Mutating a nanobody against a putative acetyltransferase

The surface this nanobody covered on its target, a putative acetyltransferase from Pseudomonadota, combined strands with accessible backbone groups, flanking helices and a few loops. All structures and outcomes here came from a structural model, so they are plausible predictions that have not been measured.

Target sequence: MIQIRNEIRPIRNEDTETLVAIWLEASQFAHSFLGQERLQLQSEQVRDIYLKQAENWVILENGQPAGFIGLMDQFIGGLFIDTKIHGKGLGRQLLDHALELKKTLSLEVYALNTQAHSFYLRNGFTETARDPQDGEGLPFEVIHMSRDL

Starting nanobody: EVQLVESGGGVVQPGRSLRLSCAASGFTISKSFMHWVRQAPGKGLEWIGNILTSGTINYNPSLKSLVTISRDDSTNTLYLQMNSLRAEDTAIYYCARYDPSGGGFDPGTFYWGKGTLVTVSS

Folding the sequences together gives this model.
């Protein structure tokens, strides 16, 4: 069986608006518990700050950006896949790419985001700690996870 | 309560240097991702650089030759050294903490100070 792998490359300036749109759609779907006010504040910061400060790798589907992973050293700052693209393993491919680059990965995920938590468990991450509050001090439990190559 | 207080801004002449400080309380800056960001009048946010928990420092490539970021863990203070200031460097300078909570499938959140104004004019 020949396995087709999607192209992964560093972010380019022309990707910006597409990646912001991917982030927004994914975040509205996954993070409604945080409220729309917090999500709107974050959208301005993604364009102007997050995409500029992180080491971003973009995965392509049919030549178009379909997802990205943002890294801060070995820490996964975010992993986002176009919600309209299913069954292609894009998230796993980005994760495998990052693991090969960094040799170890770590992240934090809200416990309420059970889809993300399960995704990382299935991809070989283990829990290392839990905090009963998020970084704002709100009562949203955060799970710390890590994986070594 | 998390607080970030920037200081050191003011009016400076072109060509001069200026050092900004950010005093942090309510958290340990060496265990956080810390950033400097600026906003010129009528413009969007411009990321200047960061220092990661590892001590790794990254800069906006367009500003790399003009700025130096440092952190004093004993006083829980972040610094921004700016050199050879120009009129286009006039902006409000913000210290920010990046909270990675939910960063897996979820972007983190930036927590901002009130900012300190730097005006570069003759």
């Amino acid at each position: 069986m020949i396995q087709i792998r999607n192209e992964i490359r560093p972010i380019r300036n022309e990707d910006t608006e597409t990646l912001v749109a991917i982030w927004l759609e994914a975040s509205q779907f996954a993070h409604s518990f945080l409220g729309q006010e917090r999500l709107q504040l974050q959208s301005e910061q993604v364009r102007d700050i997050y995409l500029k400060q992180a080491e971003n790798w973009v995965i392509l589907e049919n030549g178009q950006p379909a997802g990205f992973i943002g890294l801060m050293d070995q820490f996964i700052g975010g992993l986002f896949i176009d919600t309209k693209i299913h069954g292609k393993g894009l998230g796993r491919q980005l994760l495998d790419h990052a693991l090969e680059l960094k040799k170890t990965l770590s992240l934090e995920v809200y416990a309420l985001n059970t889809q993300a938590h399960s995704f990382y468990l299935r991809n070989g991450f283990t829990e290392t700690a839990r905090d009963p509050q998020d970084g704002e001090g709100l009562p949203f439990e955060v799970i710390h996870m890590s994986r070594d190559l | 309560e998390v607080q970030l207080v920037e200081s050191g801004g003011g009016v400076v002449q072109p060509g001069r240097s200026l050092r900004l400080s950010c005093a942090a309380s309510g958290f340990t800056i060496s265990k956080s991702f810390m950033h400097w960001v600026r906003q010129a009048p009528g413009k969007g946010l411009e990321w200047i650089g960061n220092i990661l928990t590892s001590g790794t420092i990254n800069y906006n490539p367009s500003l790399k030759s003009l700025v130096t970021i440092s952190r004093d863990d004993s006083t829980n203070t972040l610094y921004l050294q700016m050199n050879s200031l120009r009129a286009e460097d006039t902006a409000i300078y913000y210290c920010a903490r990046y909270d990675p909570s939910g960063g897996g499938f979820d972007p983190g959140t930036f927590y901002w100070g009130k900012g300190t104004l730097v005006t570069v004019s003759s």

Numbering is sequential along each chain, with no antibody scheme applied. Initially, the binder's CDR3 lay against the target strands around G78, L79 and E108, CDR1 and CDR2 met target Q53, M72 and D73, and the framework covered the helix around target I49. Each variant was built on and compared with the working design, meaning the best so far. All mutations are in the binder.

The first variant was R97S, and the predicted call was much weaker binding. R97, at the base of CDR3, had hydrogen-bonded to the backbone of target G135. With serine, the model could not place the binder reliably. Serine is probably too short to reach that loop, and the starting design stayed.

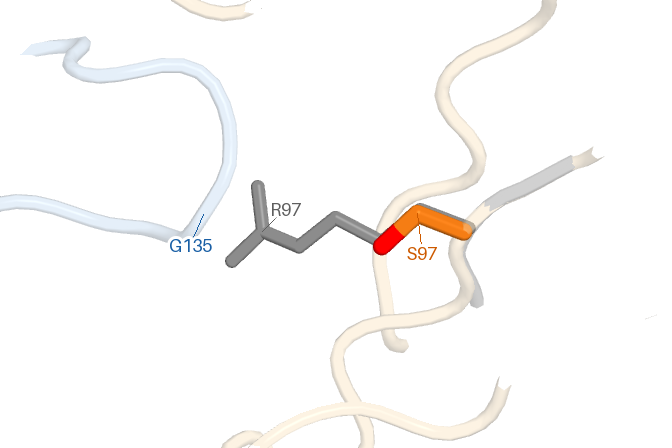
R97S overlaid on the earlier pose near target G135, with the old side chain gray, the new one orange and the target blue. In every panel, a dashed line is a polar contact in that particular model; the text counts only contacts that most of the models share.

For L52I+Y98M+G103S+D106T, the binding outlook was strongly negative, with no dependable pose predicted. Binder L52 and Y98 had packed on target M72, D106 had hydrogen-bonded to target H31, and G103 had paired its backbone with target G78 and E108. A side chain at 103 may have crowded that pairing, though any of the mutations could have contributed. None was kept.

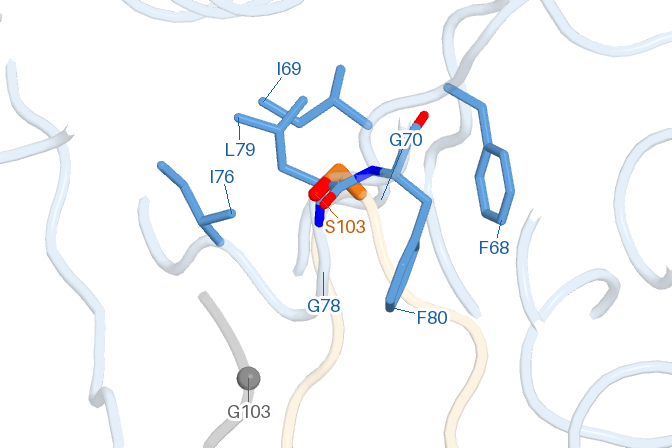
G103S overlaid on the earlier pose, with target I76, G78, L79 and F80.

S54R+G102K+P107L+Y111H rendered the binder far less potent in the prediction and was discarded. It replaced binder S54, which had hydrogen-bonded to target D73, P107, which had rested on target W23 and F80, and Y111, which had held target E136. No trustworthy complex emerged to show which change mattered.

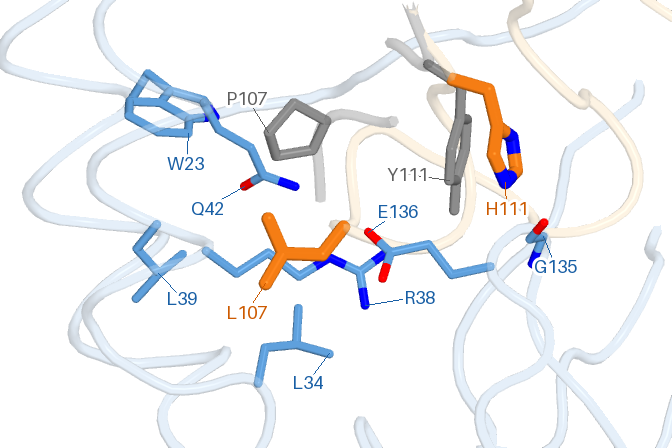
P107L and Y111H overlaid on the earlier pose, with target W23, G135 and E136.

Next came L52E+G102W, predicted to reduce binding sharply. Glutamate put a charge where leucine had covered the nonpolar target M72, and tryptophan added bulk where glycine had only grazed target E108 and Y110. Either might explain why the pose became uncertain, and both were dropped.

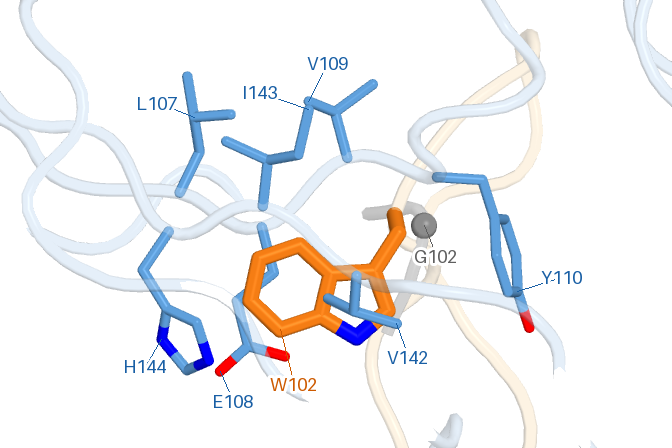
G102W overlaid on the earlier pose, with target E108, V109 and Y110.

The predicted outlook for Y98F+S101K+G102Y+D106S was negative. Binder K101 formed a salt bridge with target E108, and Y102 packed against target Y110 and N113. However, F98 lost tyrosine's hydrogen bond to the target G77 backbone, and S106 lost aspartate's bond to target H31. The new contacts apparently did not offset the costs, so the starting design remained.

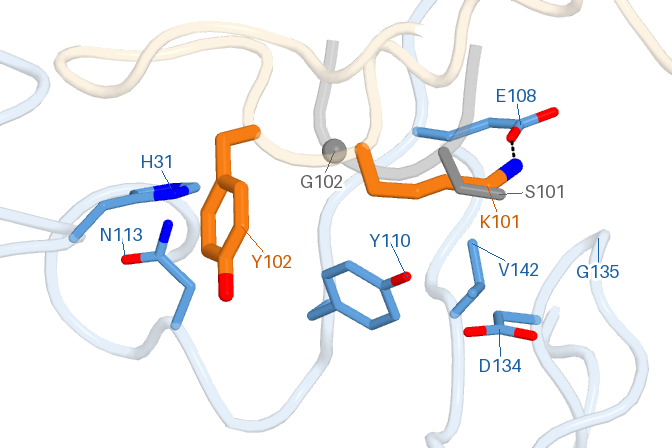
S101K and G102Y with target E108, Y110 and N113.

F33M left the binder much less potent in the model, without a settled pose. F33 in CDR1 had lain against target M72 and F75. Methionine is also hydrophobic, so this single mutation suggests that the patch needed the flat, rigid ring. F33 stayed.

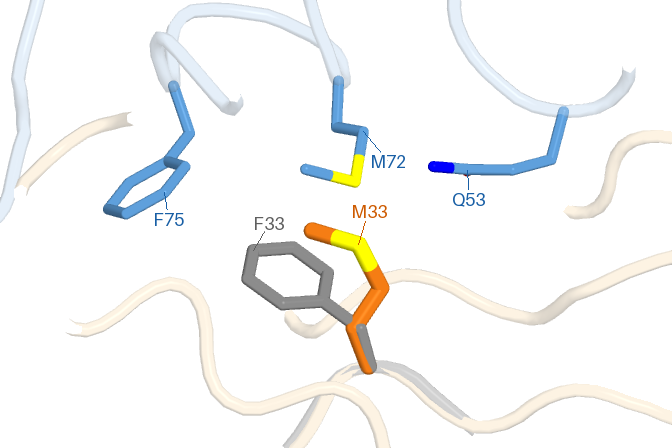
F33M overlaid on the earlier pose, with target Q53, M72 and F75.

For G102D+D106S, the predicted call was enhanced binding. Where glycine had made little contact, binder D102 paired its backbone with target E108, packed on Y110 and hydrogen-bonded to N113, whose amide suits a short polar partner. S106 touched target H31 without the old hydrogen bond. Nearby, the binder's G103 backbone gained a bond to target Y120, while S101 lost its bond to target G135. The contacts point toward D102, but neither mutation was tested alone. This became the working design.

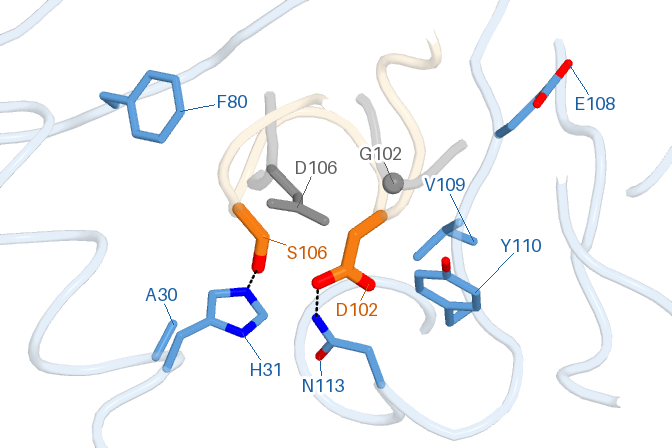
G102D and D106S with target H31, E108, Y110 and N113.

T56S+Y98L+D102P+S106Y had a very poor computed outlook and gave no reliable placement. Proline removed both the backbone NH and the carboxylate at 102, beside target E108 and N113, while leucine removed the ring lying on target Y50 and M72. Both are plausible causes, and the set was dropped.

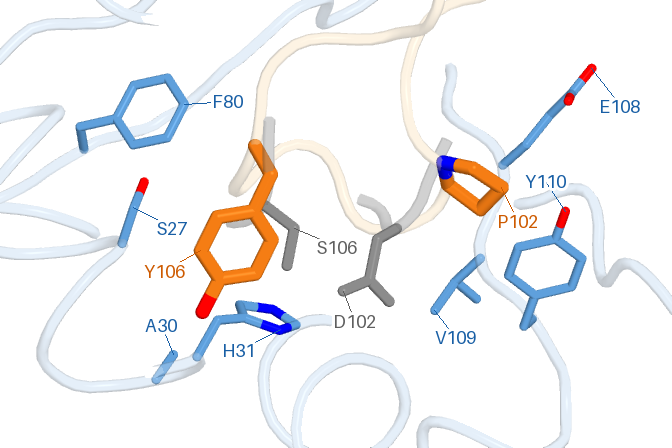
D102P and S106Y with target H31, F80, E108 and Y110.

H35F+L52W made the binder neither clearly more nor less potent in the prediction. F35 in CDR1 kept histidine's contact with target Q53 and added I49. W52 in CDR2 stayed on target M72 but traded D73 for Q53. The contacts do not explain why the extra packing brought no gain, and the working design was unchanged.

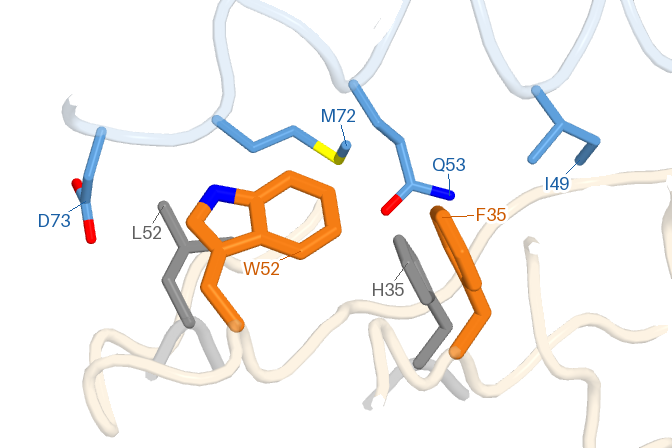
H35F and L52W with target I49, Q53, M72 and D73.

Then came F33Y+P107V, with a prediction of greatly reduced binding. The binder adopted a different pose. Position 33 left target M72 and F75 for D131 and V142, and position 107 left target W23 and S27 for a patch around I76 and L107. Even these modest changes seemed to upset the fit, and neither was retained.

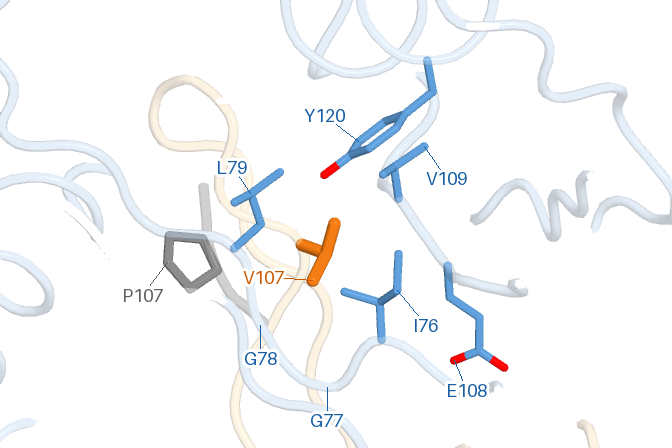
P107V with the old binder overlaid on the new pose, near target I76, G78 and Y120.

The modelled outlook for N50L+T56Y+G104I+S106T was strongly unfavorable, and no credible pose was found. Binder N50 and T56 had hydrogen-bonded to target Q53 and D73 respectively, and G104 had paired with the backbone of target L79. Branched isoleucine may not fit where glycine approached so closely, although it was not isolated. The variant was set aside.

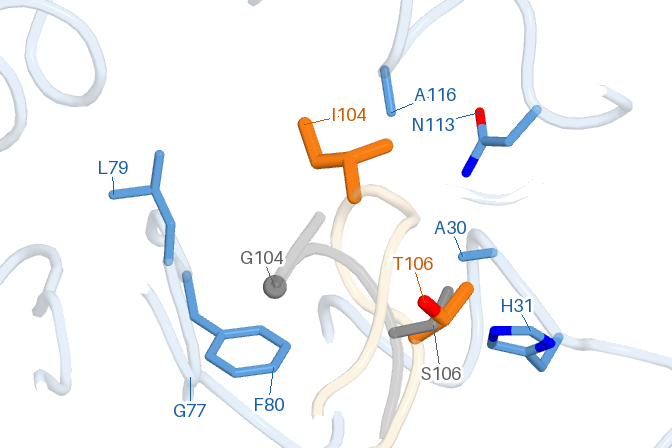
G104I and S106T overlaid on the earlier pose, with target H31, L79 and F80.

S32Y+L52W+Y98F+S101K rendered the binder more potent in the model. Y32 in CDR1 brushed target G135, where serine had made no steady contact. W52 kept the packing on target M72 and D73 and hydrogen-bonded to Q53, which leucine's side chain cannot do. F98 held the same target residues as tyrosine, and K101 added a hydrogen bond to target Y110. Apart from S32Y, these mutations had appeared in variants that brought no gain, so context probably mattered. All four entered the working design.

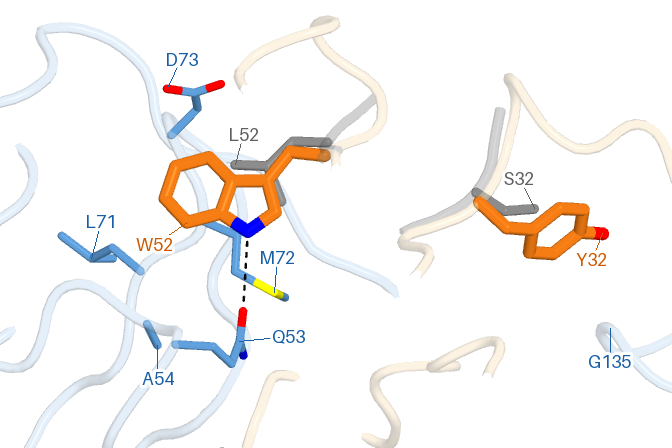
L52W and S32Y with target Q53, M72, D73 and G135.

With R97Y+F98Y, the predicted call was a large loss of binding. Y97 only skimmed target G135, losing arginine's hydrogen bond, while Y98 still packed on target Y50 and M72. Since earlier working designs had carried Y98, and R97S had also fared badly, losing arginine was the likelier cause. Neither mutation was kept.

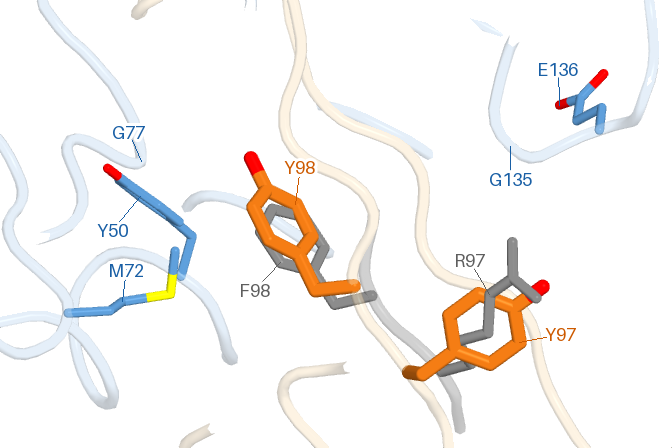
R97Y and F98Y with target Y50, M72 and G135.

The outlook for W52L+D102S+G103V+G104F was computed as heavily negative, with the pose unresolved. Binder residues 102 to 104 had run backbone to backbone with target E108 and L79. Bulky replacements for both glycines probably obstructed this, though the changes at 52 and 102 may also have cost bonds to target Q53 and N113. The working design stood.

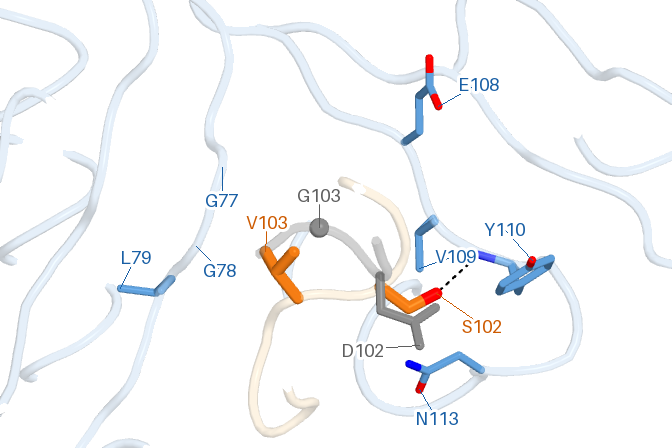
D102S and G103V with target L79, E108, Y110 and N113.

H35F made the binder more potent in the prediction and was kept. Histidine had packed only on target Q53, whereas the less polar phenylalanine also reached the hydrophobic I49. Around target Q53, binder W47 gained a hydrogen bond and W52 gained packing, while N50 lost its bond. H35F had been neutral when paired with L52W earlier, so its benefit seemed to depend on the surrounding sequence.

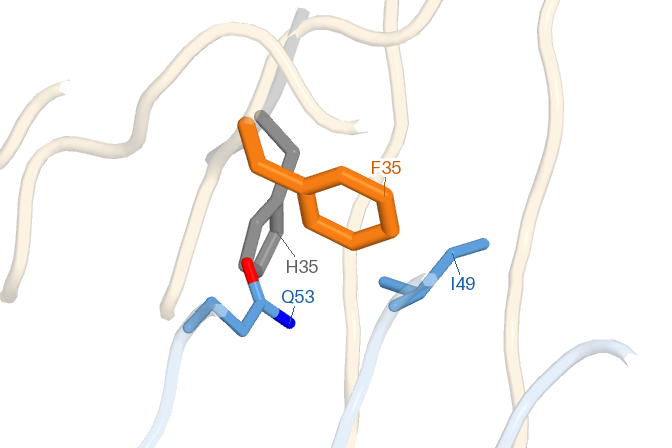
H35F with target I49 and Q53.

The best design overall carried S32Y+H35F+L52W+Y98F+S101K+G102D+D106S. It had a confidently modelled interface and was predicted to bind far better than the start.

Final sequence: EVQLVESGGGVVQPGRSLRLSCAASGFTISKYFMFWVRQAPGKGLEWIGNIWTSGTINYNPSLKSLVTISRDDSTNTLYLQMNSLRAEDTAIYYCARFDPKDGGFSPGTFYWGKGTLVTVSS

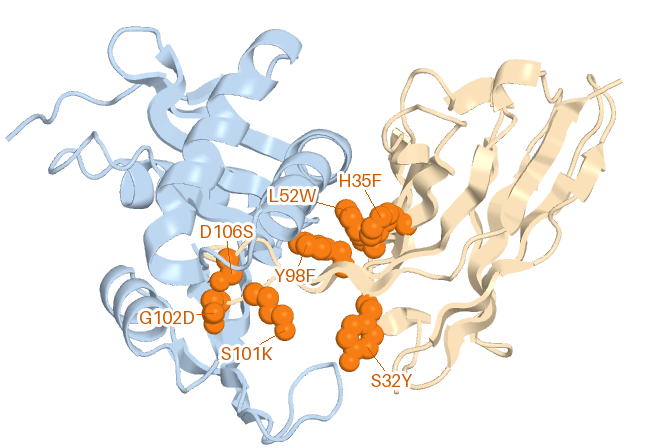
The final complex, with the target pale blue, the binder pale orange and side chains that differ from the start as orange spheres.

For this target, the predictions favor a CDR3 whose backbone pairs with target E108 and L79. In the binder, that meant aspartate at 102 beside target N113, glycines at 103 and 104, F105 against target F119 and Y120, and P107 on target W23. They also favor aromatic rings at binder 33, 52 and 98 around target M72, and phenylalanine at 35 joining the hydrophobic framework over target I49. Polar contacts complete the interface, with the long R97 reaching target G135, Y111 bonding to target E136, and the small hydroxyl residues S54 and T56 meeting target D73.

The clearest things to avoid are replacing binder R97 and giving up the F33 ring. Side chains at 103 or 104 and substitutions of P107 also look unfavorable, although that evidence came only from combined mutations.